Researcher: The target is a UspA family nucleotide-binding protein from Haloarculaceae, and the binder is an antibody Fv.

Target sequence: MVETILIPTDGSEHGQRAAAYAIALAEREGATLHALYVVDTDEFGEPALSSTEVIVAEEEDRGRKVLSAVAEAAGRRGVSVKTTCCHGIPEETIEAHADEIGADLIVLGERGQTHERREGTVTRELREDDDRVVTIGDI

Starting design: VH: EVQLLESGGGLVQPGGSLRLSCAASGLTLIYYRMTWVRQAPGKGLEWVSGIKMFDGTTYYADSVKGRFTISRDNSKNTLYLQMNSLRAEDTAVYYCAKSNPKGNALDYWGQGTLVTVSS VL: DIQMTQSPSSLSASVGDRVTITCRSSQGVSNYLAWYQQKPEKAPQSLIYAASNLQSGVPSRFSGSGSGTDFTLTISNLQPEDFATYYCQQVEKTPRTFGGGTKVEIK

Modelled complex:
């Protein structure tokens, strides 16, 4: 039934718990895990500025580290994982990537980092409109 | 083989209460959004309520808000609809149905349970 | 709430005919549109999902088209088992509203 699981991850504590749950679920179901990190370019303004380019590069580096941690944790459990780092508006990028990979589930954390409006907004919008979305809290 | 089986329908006076159940076999409901849909005699389909079985997020039609409560028990693979303050216009066959995560259509339906609200 | 207007409300047709049923939403719903078939005294059955995709086991004489606000269900070469009531449903936003139904009757 569940063959492909998408875990959008941001490195936050809630995101780490969601990733751990997604890994355990993928192990149980024999599913392939896709981990996605989104560099939110809507927050950075004009890309022509050199300080903006440095900030984007730093976010890409952070994304690679977060994705690598998820891949390592999945590997310890024998879970097949594919990682992707994309730029864009998070909710649009998550939805488009889920369509592209044929995801059966999108596992989200209840809250993100201290930028709670940004993370909470994505979770709320996706939960209402997308039946693939499950939200992980303190369970 | 996936099966959804509703129960708990019957005849009740206005102002009364009933609790409907929907038990699933052949499939674990926890991963899905489940829906109650009703159909008054000779009428069309009406969306009533939904729940994401995993996290318990609930949704209600305005016509039933405050009177009906959807709930679940994942350990029993079962969905519930508690119906309070029943009215004549709540008379209908009540179906439980499962959303398909790809496209959100209701791909499995139970056979329905009849609720009649009559003096 | 998104209103779903389905037409016609009923139609009469003969075996072999081609029939067309339309469904219009009051707001854009992208391709989040489903079609169901319901025979008398039976539960509805899923027919089409995401506007144009046939559910498994549905004969190829059924087809769906449309996007946004205007959607069409077409039955080519109508068969005796196709005399039923058909419903559209938008599944983009809560409440996930149904159309009023189209009863297809034998002429």

Where is the site?

Modeller: It spans the target's acidic loop from R127 to R132, a hydrophobic surface including Y21, L25, V134 and I136, and residues around M1 and D104. Binder residues are marked VH or VL, numbered sequentially along each chain. All structures and outcomes here are computed predictions, not measurements.

Researcher: Does the first step, VH P101D, weaken binding?

Modeller: Yes, it is predicted to. VH P101 rests against target R132, while the variant has no reliable pose. Aspartate might pair with that arginine, but it probably loosens CDR-H3 and brings negative charge near target D104 and D131.

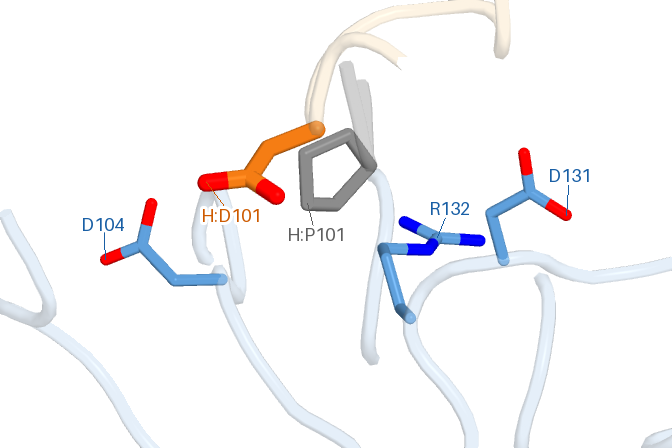
VH P101D is overlaid on the earlier pose near target D104, D131 and R132, with the old side chain gray, the new one orange and target residues blue. Each close-up shows one of several predicted models, with close polar atoms joined by dashes; a bond that most other predictions lack is treated as absent in the text.

Researcher: How is binding affected by VH D55Y?

Modeller: Negatively, in the prediction. The aspartate only grazes target R127 and T135. A ring could offer more contact, but no convincing complex emerges, so the cause is unclear.

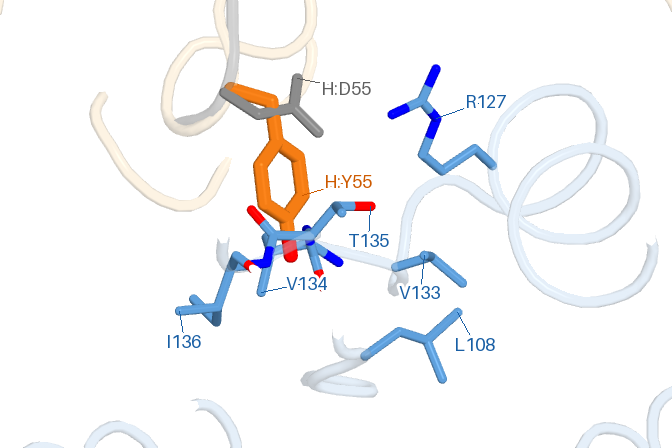
VH D55Y is overlaid on the earlier pose near target R127 and T135.

Researcher: Would you tag VH S99P better, worse or a tie?

Modeller: Worse, as modelled. The serine sits against target D131 and hydrogen-bonds to it. The variant's placement is uncertain, but proline lacks the hydroxyl and may distort the base of CDR-H3.

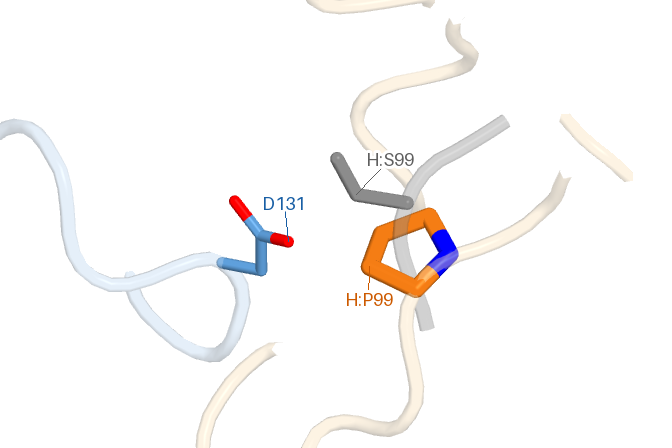
VH S99P is shown with target D131.

Researcher: I'm deciding whether to order VH D55W. Does it bind better or worse than the current lead?

Modeller: Worse; predicted binding drops. The light contact with target R127 and T135 gives way to an unsettled pose. Tryptophan is bulky, though the contacts don't establish crowding as the cause.

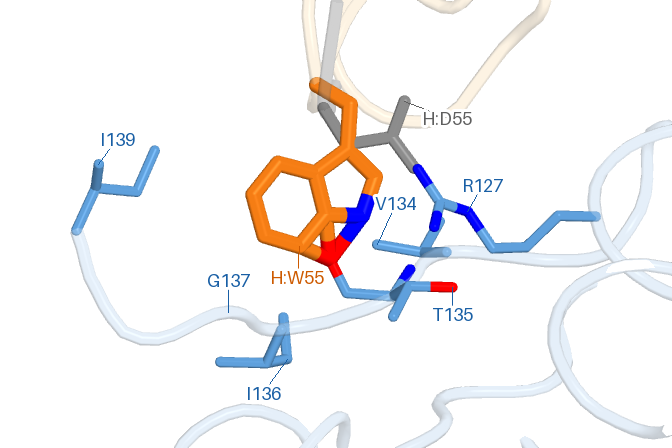
VH D55W is shown with target R127, T135 and I136.

Researcher: Assess whether VH K52Y damages binding.

Modeller: It does; computed binding suffers. The lysine hydrogen-bonds to the target backbone at R127, D130 and V133. The variant cannot be placed reliably, and a rigid ring probably cannot replace that flexible, charged donor.

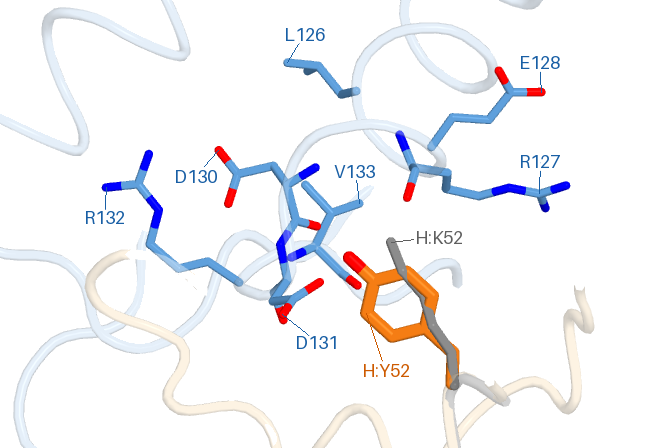
VH K52Y is overlaid on the earlier pose near target R127, D130 and V133.

Researcher: Does VL R96L weaken binding?

Modeller: Yes, that is the prediction. The arginine forms a salt bridge with target D131. Leucine yields no dependable pose, plausibly because it offers that carboxylate neither charge nor hydrogen bonds.

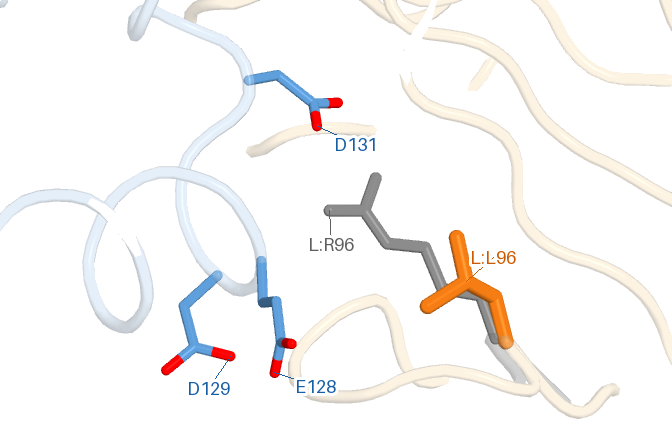
VL R96L is overlaid on the earlier pose near target E128, D129 and D131.

Researcher: What does VH K52S do to binding?

Modeller: It lowers predicted binding, and the complex is poorly defined. Serine is probably too short to reach the target backbone as lysine does. Since tyrosine also loses here, a hydroxyl seems no substitute for the positive charge.

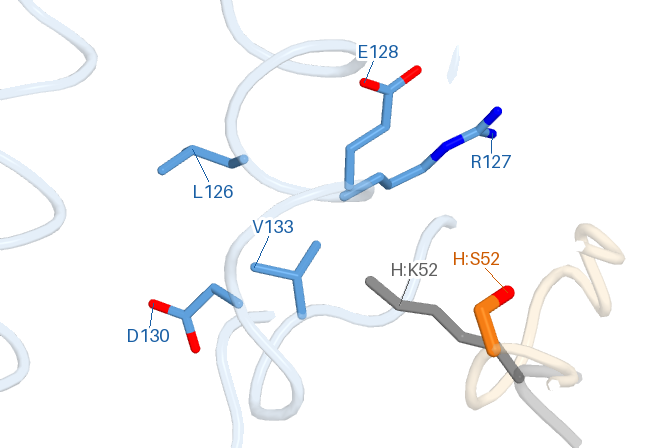
VH K52S is overlaid on the earlier pose near target R127, D130 and V133.

Researcher: Better, worse or a tie for VH Y31N?

Modeller: Worse, by prediction. The tyrosine lies against target V2, L25, E29 and L105 and hydrogen-bonds to R28 and E29. Asparagine gives no clear binding mode; it remains polar but likely cannot cover that hydrophobic patch.

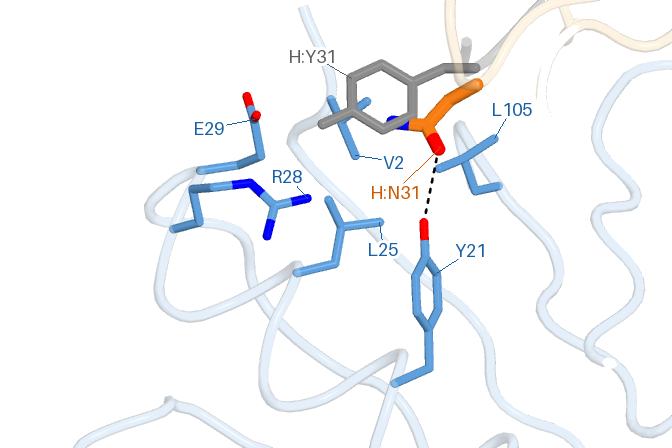
VH Y31N is shown with target V2, L25, R28, E29 and L105.

Researcher: If I order VH Y32K, should I expect better or worse binding?

Modeller: Worse; modelled binding falls. The tyrosine merely brushes target M1, and the variant's pose is unresolved, so the contacts don't explain the loss.

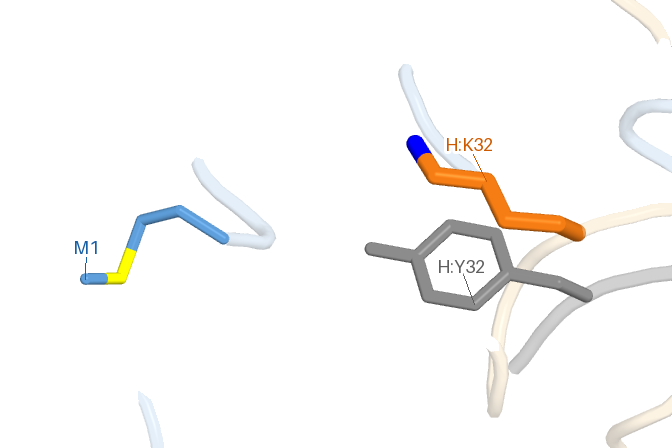
VH Y32K is shown with target M1.

Researcher: Is VH D55N damaging?

Modeller: It is; predicted binding suffers, with no trustworthy pose. Asparagine is about the size of aspartate, so bulk cannot explain every loss here. All the replacements remove a negative charge near target R127, which may matter despite the sparse contact. The starting design remains the current lead.

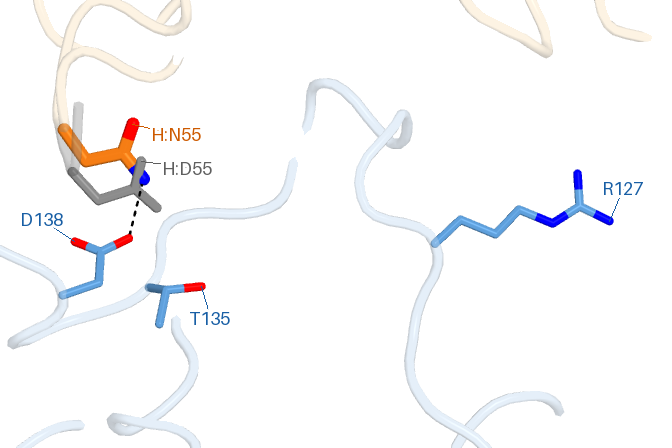
VH D55N is shown with target R127, T135 and D138.

Researcher: Does VL E92F weaken binding?

Modeller: No, it is predicted to strengthen it. The glutamate skims target E128 and D129, and phenylalanine only skims D129. With so little contact, the gain may come from removing repulsion beside the acidic loop. VH N104 also gains a hydrogen bond to the backbone of target D131. This mutation is carried forward.

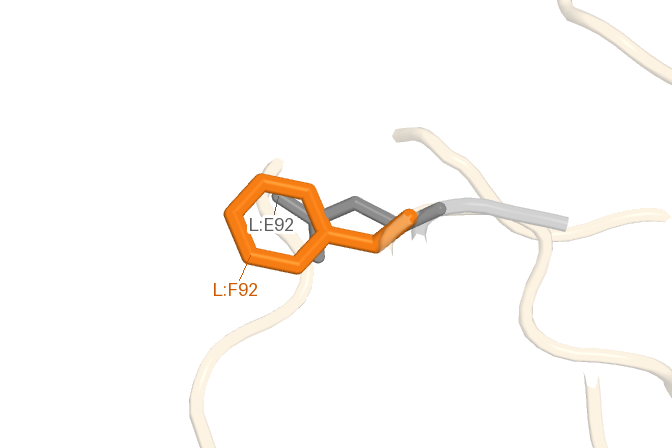
VL E92F is shown with no target residue close enough to be drawn.

Researcher: How is binding affected by adding VH F54I?

Modeller: Positively, as computed. Isoleucine meets the same target residues as phenylalanine: Y21, V134 and I136. Its smaller, branched shape may let the Fv settle differently.

Elsewhere, VH R33 gains a hydrogen bond to the backbone of target D130, and VL F92 now lies against target R127, hydrogen-bonding to it through its own backbone. In exchange, VH K52 loses its bonds to the backbone of target R127 and D130, and VH S99 loses its packing against target D131. The current lead now carries VH F54I/VL E92F.

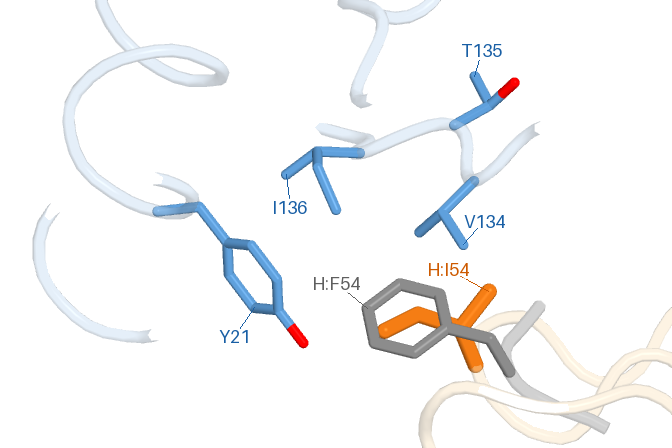
VH F54I is shown with target Y21, V134 and I136.

Researcher: How would you tag VL R96P against that lead?

Modeller: Far worse, in the prediction. The arginine now makes salt bridges with target D129 and D131. Proline removes the charge and may reshape CDR-L3, and the variant finds no credible pose.

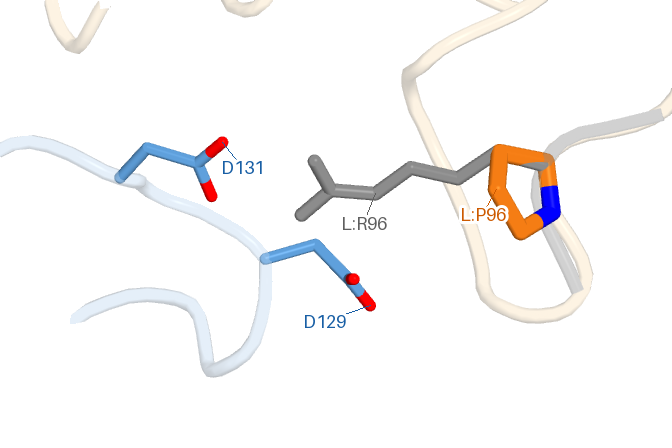
VL R96P is overlaid on the earlier pose near target D129 and D131.

Researcher: Suppose I order VL R96Y. Does it bind better or worse?

Modeller: Much worse; predicted binding drops sharply, and the placement is uncertain. Tyrosine can donate a hydrogen bond but cannot form salt bridges with target D129 and D131. Together with leucine and proline, it points to a need for positive charge.

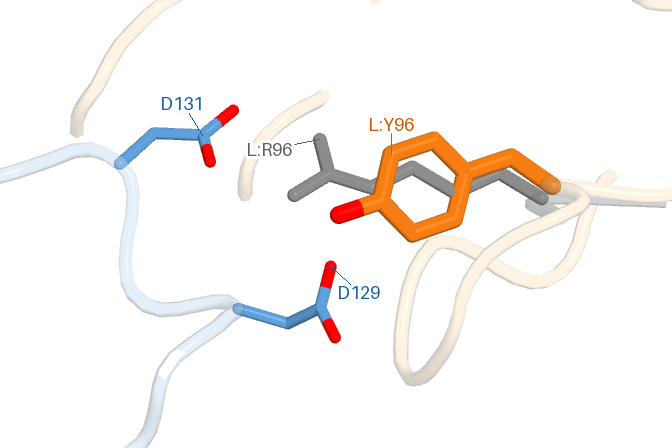
VL R96Y is overlaid on the earlier pose near target D129 and D131.

Researcher: Assess whether VL T94S harms binding.

Modeller: It does; modelled binding suffers badly. Both residues hydrogen-bond to target D129 through backbone and side chain, so the local contacts don't explain it. Elsewhere, VH R33 loses its bonds to the backbone of target E128 and D130, and VL F92 loses its bond to target R127, although VH K52 regains one to that residue's backbone. Threonine's methyl group may help hold the arrangement that supports this network.

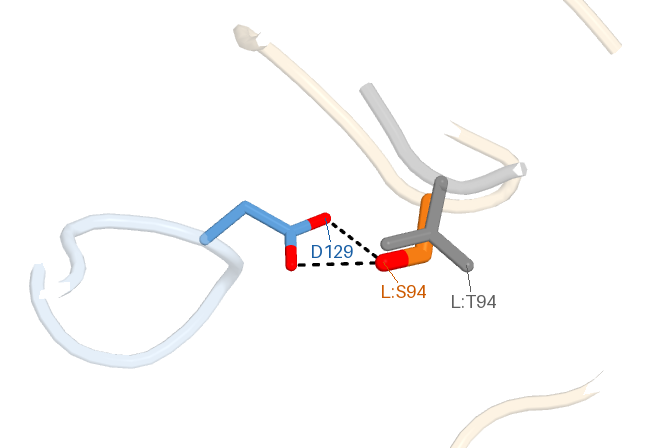
VL T94S is shown with target D129.

Researcher: Does VL V91F weaken binding?

Modeller: Yes, greatly, according to the prediction. Valine makes only glancing contact with target D129, and the variant has no well-defined pose. The larger ring might disturb neighbouring binder loops, but the contacts leave that open.

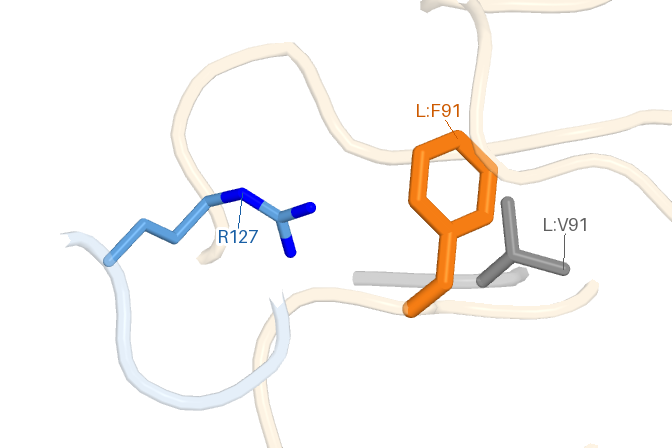
VL V91F is shown with target R127.

Researcher: How does binding respond to VH P101Y?

Modeller: Very negatively, as computed. Proline's contact with target R132 gives way to an unreliable complex. Since aspartate also loses here, proline's compact shape and backbone restraint may be what matters.

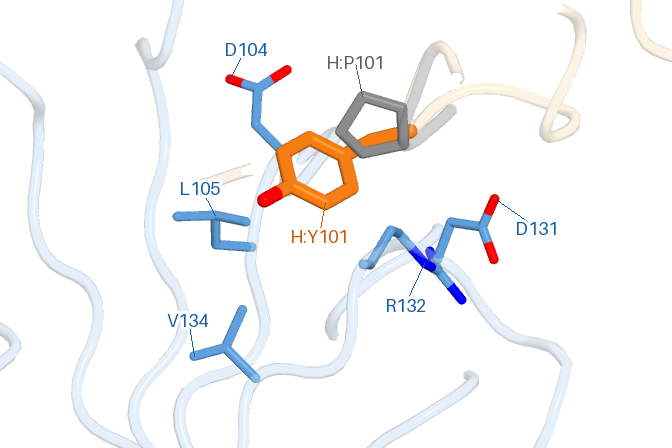
VH P101Y is overlaid on the earlier pose near target D104, L105 and R132.

Researcher: Which design is best overall?

Modeller: VH F54I/VL E92F, which is predicted to bind far better than the start, with moderate confidence in its interface.

Final design: VH: EVQLLESGGGLVQPGGSLRLSCAASGLTLIYYRMTWVRQAPGKGLEWVSGIKMIDGTTYYADSVKGRFTISRDNSKNTLYLQMNSLRAEDTAVYYCAKSNPKGNALDYWGQGTLVTVSS VL: DIQMTQSPSSLSASVGDRVTITCRSSQGVSNYLAWYQQKPEKAPQSLIYAASNLQSGVPSRFSGSGSGTDFTLTISNLQPEDFATYYCQQVFKTPRTFGGGTKVEIK

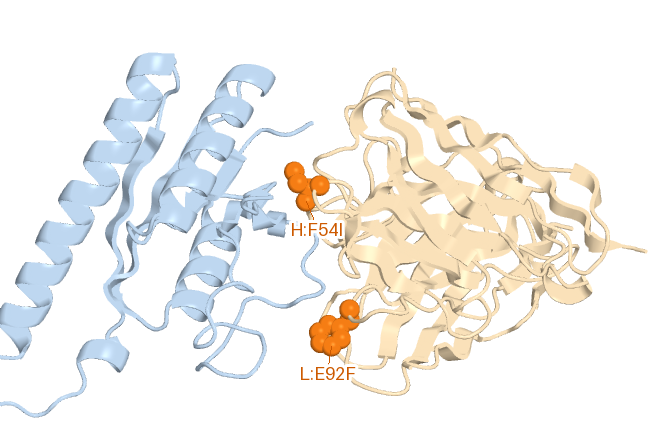
The final complex is shown with the target pale blue, the binder pale orange and the side chains that differ from the start as orange spheres.

Researcher: What does this target want from a binder?

Modeller: The predictions favor positive charges facing its acidic residues: VH R33 at target D131, VL R96 at D129 and D131, VH K52 at E128, and VH K102 at D104. Hydrogen bonds from VH Y59, VH S99, VH N104 and VL T94 complete the grip on the acidic loop, and VL position 92 does better with neutral phenylalanine than with glutamate.

On the hydrophobic side, they favor isoleucine at VH position 54 against target Y21, V134 and I136, and tyrosine at VH position 31, which combines a broad ring with hydrogen bonding. Proline suits VH position 101 beside target R132.

They disfavor removing the charge of VH K52 or VL R96, putting proline in place of VH S99, and even trimming VL T94 to serine. They also favor keeping VH D55, VH Y32 and VL V91, where slight contact with the target does not make a residue free to change.